# Antibody mutations against a Gammaproteobacteria HPt domain

The target was an HPt domain-containing protein from a Gammaproteobacteria bacterium.

Target sequence: MPDESDIQARLQALRTAYAEQLPDKLAEVARQWAGMQAQPWSPEQAAVLHRQLHTLAGSAPTFGFADIGRRARQAERLLKAWSNALHGPGEGEAAELNGHIQALCTGHGDLRA

Starting Fv, with heavy (HC) and light (LC) chains each numbered sequentially: VH: QVQLVQSGAEVKKPGSSVKVSCKASGGTISIYAISWVRQAPGQGLEWMGWILHFIRLTNYAQKFQGRVIITADESSNTAYMELNSLKSEDTAVYYCAKERDPDPDDDSYDFDFALDIWGQGTMVTVSS VL: DIVLTQTPLSLPVSLGDQASISCRSSQSLSRSSGNIQLHWYLQKPGQSPKLLIYKVSNRASGVPDRFSGSGSGTDFTLKISRVEAEDLGVYFCSQSIFFLDTTFGAGTKLELK

Modelled complex:
């Protein structure tokens, strides 16, 4: 029968594996958003960004990265506010989302060993 | 609407391996946690593991650790479960299933691992 | 390991009856977030399982309102207000609180008297 220390070792291994993938995934988010800003608004590209943020918002707190999860959720909620419109965000709204995405992607760097 | 379609039934000898496929349509396999669950004849459900391909993360039930390999291929939109060193007690229907999307109104936003879409199942029979 | 104990294992009913199925966890399933990852599935003969209830009390899409779930801590209940022929089959509870392992109850067979 597994003991409590064995369970904690499995949790730590999973969190470590998640952490190893996280920089690449945050870079993907940053690239997706930058690409969207360089092009006319596309609901298809917004859906890609939404899915990336959604997965981070759910998975990051689960694997021990609550701050990243919270920041991804904030960005996702802001992006969702535009998802029912065929128009992109206004200049102020785009700047707000950009601030959240920058905080998401640079905040991870501060948490690395 | 997401659908999961699995490969056909297989008959295997003890000691061999089986690889079951699970193709998604109406959605992208890489953004969901995909679980594999089996059911021996007349028995209950037994979770085997999950994959979250977007973050390249897998997790296996301890019972199957070392025998099961769960993978996904984004280009074909297909997840796979390979079970090695088959024994007669591995005779079962094998299901893939996807994790439910979190409610948009739920502030916790945690993955809940409720399995909302299931494949049709793949019967694997292990006999000599 | 978290063990889920379902009672009864077999529940004979007449159509139109109320039905109640219990799922008891060996450990509390309460989380600090308030979410309880206790779910219910129905498997009809020859079919894949279907999600009925997620997170204790939320009906999945397309599930009739005669199904309801309740409970907290270690004790959870699925109720069917008026059993119909399409409700016959095996009901499973499941938990996923540690995301390391999902476990299922042994099942409750709802069948005609």
């Amino acid at each position: 029968m597994p003991d409590e220390s064995d369970i904690q070792a499995r949790l730590q291994a999973l969190r470590t594996a998640y952490a190893e993938q996280l920089p690449d995934k945050l870079a993907e988010v940053a690239r997706q958003w930058a690409g969207m800003q360089a092009q006319p608004w596309s609901p298809e590209q917004a859906a890609v960004l939404h899915r990336q943020l959604h997965t981070l918002a759910g998975s990051a707190p689960t694997f021990g990265f609550a701050d990243i999860g919270r920041r991804a959720r904030q960005a996702e909620r802001l992006l969702k506010a535009w998802s029912n419109a065929l128009h992109g965000p206004g200049e102020g709204e785009a700047a707000e989302l950009n601030g959240h995405i920058q905080a998401l992607c640079t905040g991870h760097g501060d948490l690395r060993a | 609407q997401v659908q999961l379609v699995q490969s056909g039934a297989e008959v295997k000898k003890p000691g061999s391996s089986v690889k079951v496929s699970c193709k998604a349509s109406g959605g992208t396999i890489s953004i969901y946690a995909i679980s594999w669950v089996r059911q021996a004849p007349g028995q209950g459900l037994e979770w085997m593991g999950w994959i979250l391909h977007f973050i390249r993360l897998t997790n296996y039930a301890q019972k199957f650790q070392g025998r099961v390999i769960i993978t996904a291929d984004e280009s074909s939109n297909t997840a796979y479960m390979e079970l090695n060193s088959l024994k007669s007690e591995d005779t079962a229907v094998y299901y893939c299933a996807k994790e439910r999307d979190p409610d948009p109104d739920d502030d916790s936003y945690d993955f809940d691992f409720a399995l909302d879409i299931w494949g049709q199942g793949t019967m694997v029979t292990v006999s000599s | 390991d978290i063990v889920l104990t379902q009672t009864p294992l077999s529940l004979p009913v007449s159509l139109g009856d109320q039905a109640s199925i219990s799922c008891r966890s060996s450990q509390s399933l309460s989380r600090s977030s308030g979410n309880i990852q206790l779910h219910w599935y129905l498997q009809k003969p020859g079919q894949s399982p279907k999600l009925l209830i997620y997170k204790v009390s939320n009906r999945a899409s397309g599930v009739p309102d005669r199904f309801s779930g309740s409970g907290s801590g270690t004790d959870f209940t699925l109720k069917i207000s008026r059993v119909e022929a399409e409700d016959l089959g095996v009901y499973f509870c499941s938990q996923s609180i540690f995301f390391l392992d999902t476990t299922f109850g042994a099942g409750t067979k709802l069948e005609l008297k």

All structures and binding effects here are model predictions, and experiments might show otherwise.

## CDR-L3, CDR-H2 and neighboring loops

LC S96D+L100G weakened predicted binding, so the starting design stayed. Position LC 96 made no steady target contact as serine or aspartate. LC L100 had rested against target L11, and glycine left no side chain to do so. The pose shifted, and HC L57 lost target A17 and Y18. Losing a hydrophobic contact and loosening CDR-L3 could explain this, although the added charge may also have mattered.

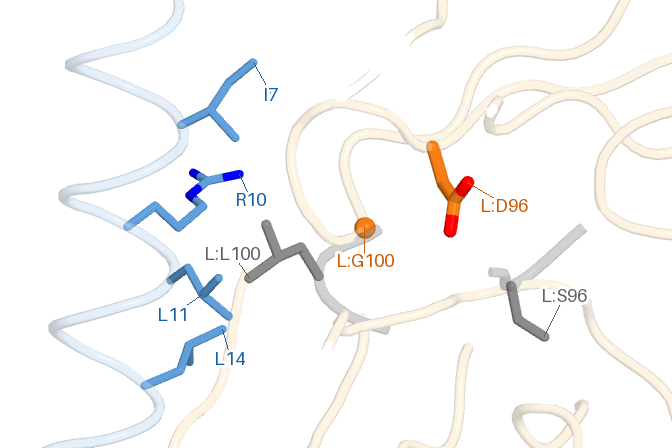
LC S96D+L100G near target I7, R10, L11 and L14, with old side chains gray, new ones orange and target residues blue. In every panel, a dashed line is a polar contact in that particular model; some don't hold up in repeat predictions, and the text doesn't count them.

With HC I55F+LC F99L, computed binding went up, and this became the best design so far. In CDR-H2, HC I55 had touched target Y18, Q21 and K25. Phenylalanine kept these and reached L22 and T55, plausibly covering more nonpolar surface. The smaller LC L99 held target L11 and T62 but gave up L14 and F63. The added HC contacts offered an explanation, but neither mutation was tested alone.

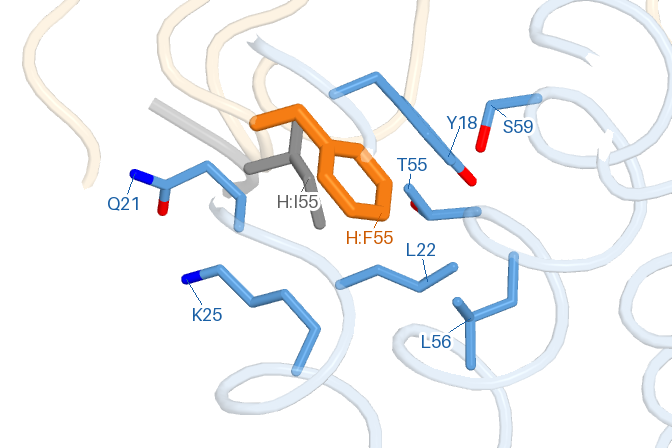
HC I55F among target Y18, Q21, L22, K25, T55, L56 and S59.

HC L57Y+Y109F was predicted to be very harmful and was dropped. HC L57 had sat against target A17, Y18 and F63, while HC Y109 in CDR-H3 touched G58. The mutant could not be placed reliably on the target, so its contacts were unknown. Tyrosine may have been too bulky or polar for the leucine's hydrophobic site, though the hydroxyl removed at HC 109 could not be ruled out.

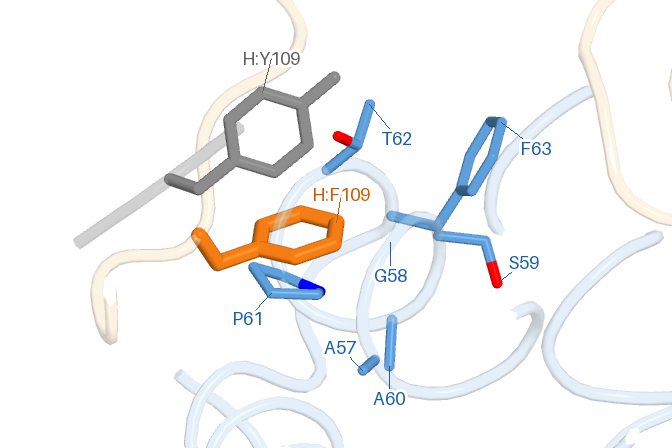
HC Y109F laid onto the earlier design's pose, beside target residues A57 to F63.

Predicted binding was far weaker for HC F55K+R56I, which was also discarded. HC F55 had been surrounded by target Y18, Q21, L22, K25 and T55, whereas HC R56 only grazed Q21. Again, no dependable binding pose emerged. The lysine was the likelier cause, since it would bring a positive charge into a largely nonpolar site beside target K25.

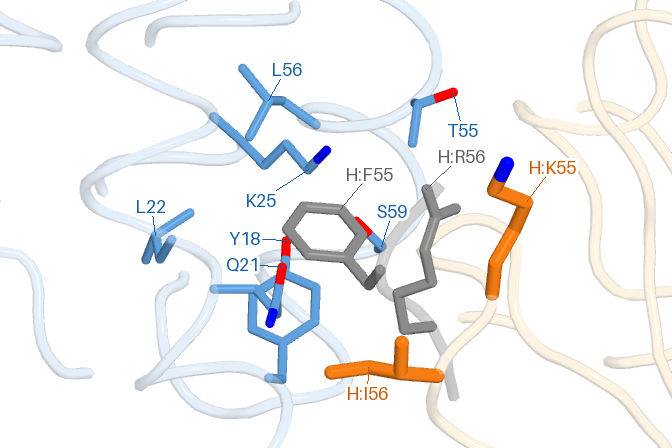
HC F55K+R56I laid onto the earlier design's pose, near target Y18, Q21, L22, K25 and T55.

HC Y32L+F54W was superior by the score and became the best design so far. In CDR-H1, HC Y32 had only brushed target H54, but leucine settled against T55 and G58, where the lack of a side chain lets a partner approach closely. HC W54 kept the phenylalanine's backbone hydrogen bond to target K25 and its packing on K25 and T55. It added E28, Q52 and L56, with a hydrogen bond to E28 of the kind an indole NH can donate. Either mutation could have supplied the gain.

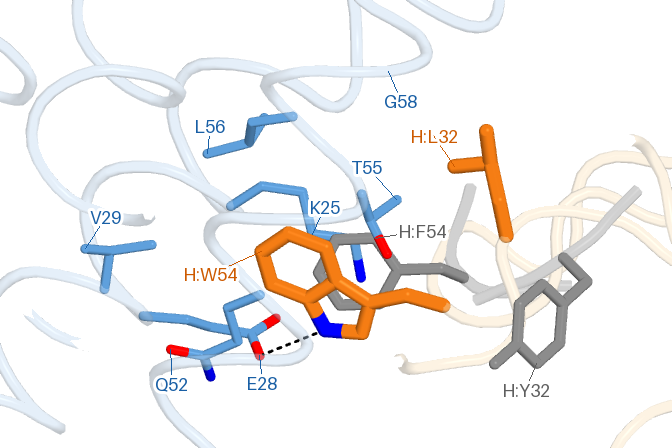
HC Y32L+F54W with target K25, E28, V29, Q52, T55, L56 and G58.

LC S33D+D101F left computed binding about level and was not kept. Position LC 33 had no lasting target contact before or after. LC D101 traded its salt bridge with target R10 for phenylalanine packing on I7 and R10, and HC N59 gained a hydrogen bond to R10. These contacts may have made up for the lost charge pair.

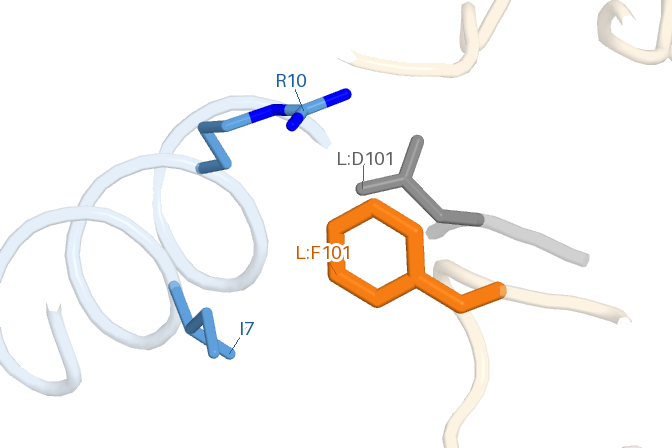
LC D101F beside target I7 and R10.

HC W54F+F55I, which restored both starting residues, was predicted to be harmless but offered no gain, so HC W54 and F55 stayed. HC F54 lost the hydrogen bond to target E28 but kept the tryptophan's other contacts and added V29. HC I55 retained target Y18, Q21 and K25, losing L22, T55, L56 and a backbone hydrogen bond to Q21. The larger side chains thus seemed dispensable here, suggesting that their partner mutations may have contributed to the earlier gains.

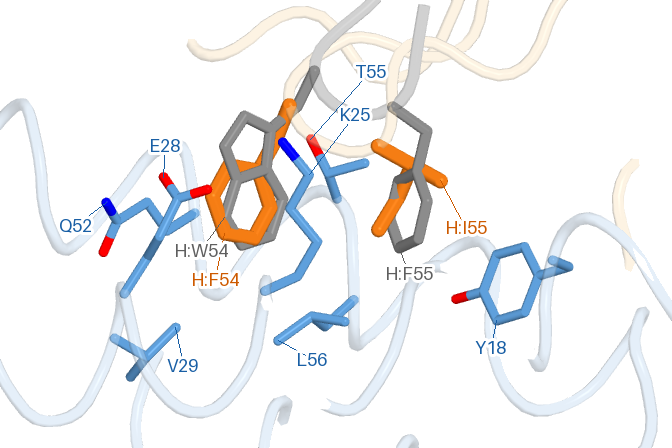
HC W54F+F55I with target Y18, K25, E28, V29, Q52, T55 and L56.

## CDR-H3 and its flanking contacts

HC D103Y+LC L99P made little difference to predicted binding and was set aside. HC D103 had no stable target contact, whereas tyrosine reached H54, E76 and K80. Proline at LC 99 kept target T62 and exchanged F63 for L11. HC P104 lost its backbone hydrogen bond to target R77, so gains and losses may have canceled.

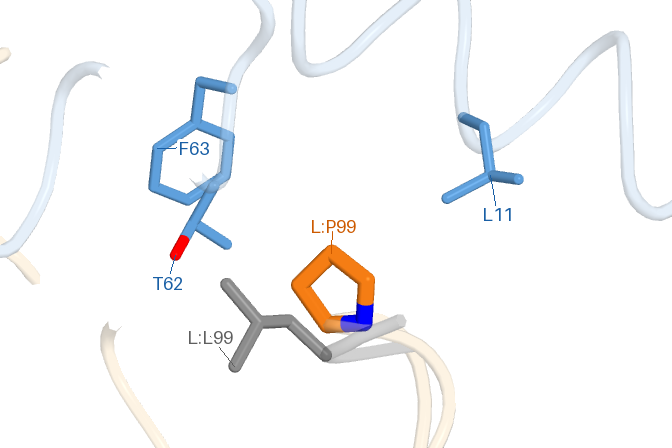
LC L99P near target L11, T62 and F63.

Computed binding also held steady with HC P104A+LC L99D, leaving the best design so far unchanged. HC A104 preserved the backbone hydrogen bond to target R77, which evidently did not need the proline ring. LC D99 kept target T62 but lost F63, and HC F111 lost a backbone hydrogen bond to T62. Tolerance of a charge suggested that LC 99 was not tightly buried.

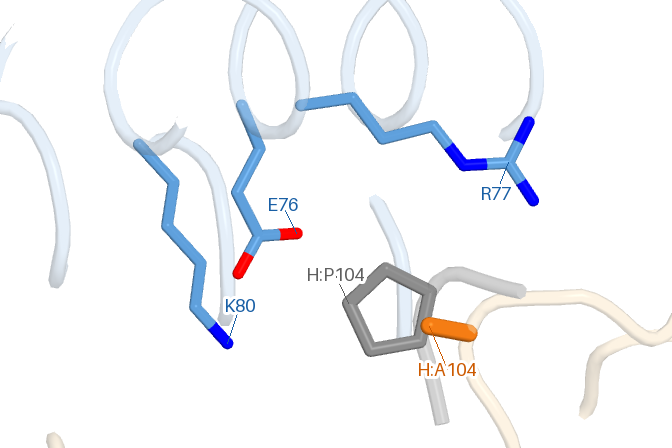
HC P104A near target E76, R77 and K80.

HC H53R+D103Y was predicted to be helpful and was adopted as the best design so far. Neither histidine nor arginine at HC 53 touched the target steadily. HC Y103 packed against target H54, R73 and E76, offering a broad ring where aspartate had made no lasting contact. HC I29 gained target H50 and R51, while HC S30 lost R51 and H54. Because HC D103Y had brought no gain alongside LC L99P, the arginine may have helped indirectly, or the proline may have masked a benefit.

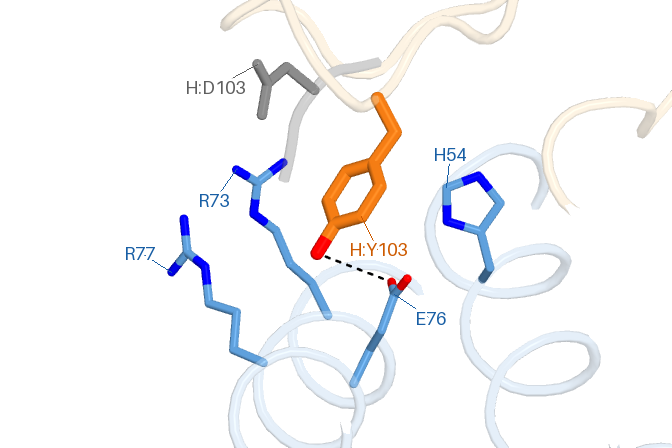
HC D103Y with target H54, R73, E76 and R77.

HC Y109E+LC L99P was neither superior nor inferior by the score and was not retained. HC Y109 had packed on and hydrogen-bonded to target R73, but glutamate made no steady contact despite its complementary charge. LC P99 kept target L11, L14 and T62 and added F63. HC F111 lost its S59 contact and T62 hydrogen bond on the target. The contacts did not explain why these losses cost so little.

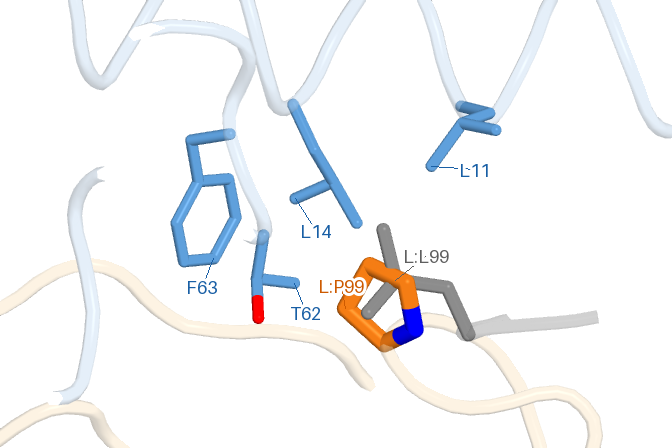
LC L99P with target L11, L14, T62 and F63.

## The hydrophobic patches and their edges

For LC L99K+L100M, predicted binding was essentially unchanged, and both leucines stayed. LC K99 touched only target T62, giving up L11 and L14. LC M100 kept target I7, R10 and L11 and extended to L14. Unlike the earlier glycine, methionine preserved a hydrophobic side chain here, and it may have covered for its neighbor.

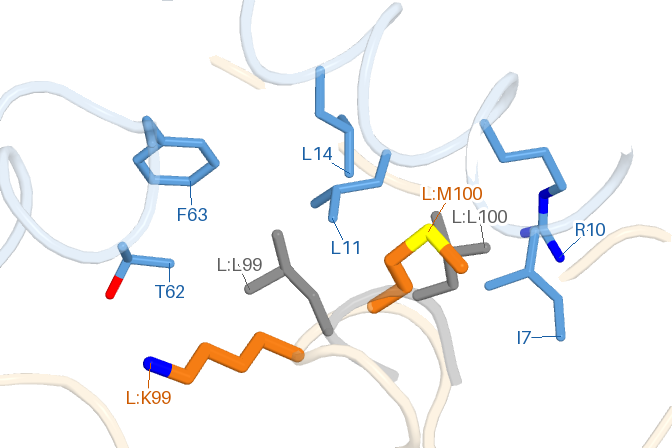
LC L99K+L100M beside target I7, R10, L11, L14, T62 and F63.

HC L57V+Y103R was predicted to be harmless, with no gain to carry forward. The shorter HC V57 touched target A17 in place of L14, Y18 and F63. HC R103 replaced the tyrosine's packing on target H54, R73 and E76 with a salt bridge to E76. Both sites appeared to allow alternatives, although opposing effects could have been hidden.

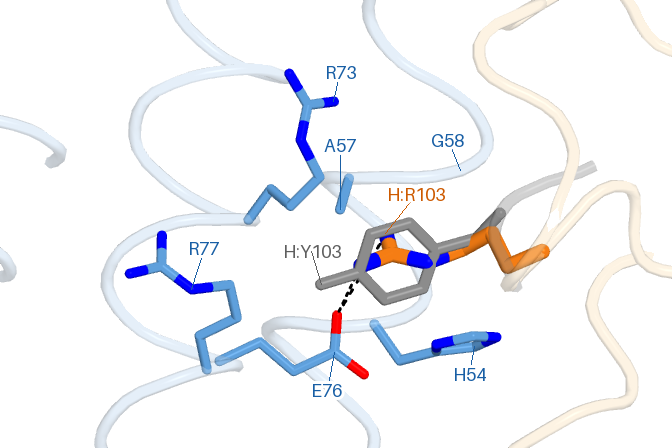
HC Y103R near target H54, R73, E76 and R77.

HC F55W+Y109F barely moved computed binding and was not adopted. HC W55 kept the phenylalanine's contacts except target T55. HC F109, lacking the hydroxyl, left target R73 for G58 and P61, while HC D107 formed a salt bridge to R73. Tolerance of HC Y109F here pointed to HC L57Y as the likelier cause of the earlier large drop, though the background differed.

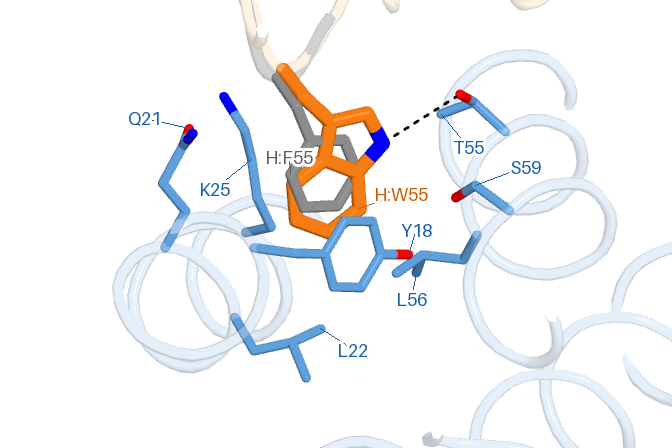
HC F55W among target Y18, Q21, L22, K25, T55, L56 and S59.

## The resulting interface

The best design overall carried HC Y32L+H53R+F54W+I55F+D103Y and LC F99L. Its predicted binding was far stronger than the starting design's, and its interface was modelled with confidence.

Final sequence: VH: QVQLVQSGAEVKKPGSSVKVSCKASGGTISILAISWVRQAPGQGLEWMGWILRWFRLTNYAQKFQGRVIITADESSNTAYMELNSLKSEDTAVYYCAKERDPYPDDDSYDFDFALDIWGQGTMVTVSS VL: DIVLTQTPLSLPVSLGDQASISCRSSQSLSRSSGNIQLHWYLQKPGQSPKLLIYKVSNRASGVPDRFSGSGSGTDFTLKISRVEAEDLGVYFCSQSIFLLDTTFGAGTKLELK

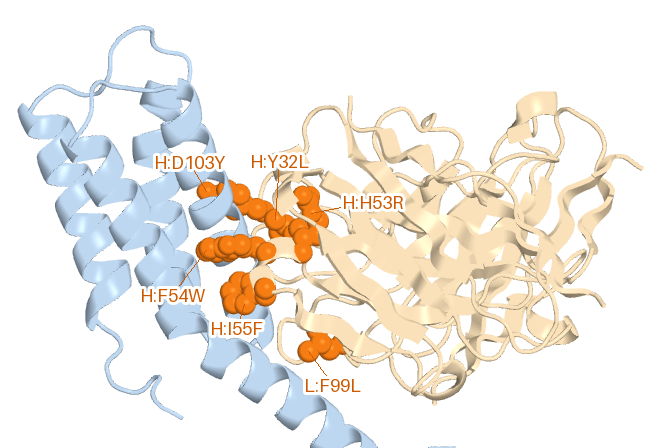
The final complex, with the target pale blue, the binder pale orange and side chains that differ from the start shown as orange spheres.

## What the predictions favor

The predictions favored hydrophobic coverage of the target's helices, centered on CDR-H2. HC 54 suited an aromatic ring against target K25, Q52 and T55, with a backbone hydrogen bond to K25. HC 55 accepted isoleucine, phenylalanine or tryptophan against target Y18, Q21 and K25. HC 57 suited a modest aliphatic side chain, with leucine covering target L14, Y18 and F63.

Around this core, the favored design placed HC L32 on target T55 and G58, HC Y103 on H54, R73 and E76, and LC L100 on I7, R10 and L11. Methionine also served at LC 100, and arginine at HC 103. HC R53 came with a predicted gain but had no clear role. LC 99 and HC 109 tolerated varied chemistry, and the LC D101 salt bridge to target R10 was replaceable.

The mutations to avoid were lysine at HC 55, tyrosine at HC 57 and, less severely, glycine at LC 100. Each was tested only with a second mutation, so these warnings remain inferences from predicted binding.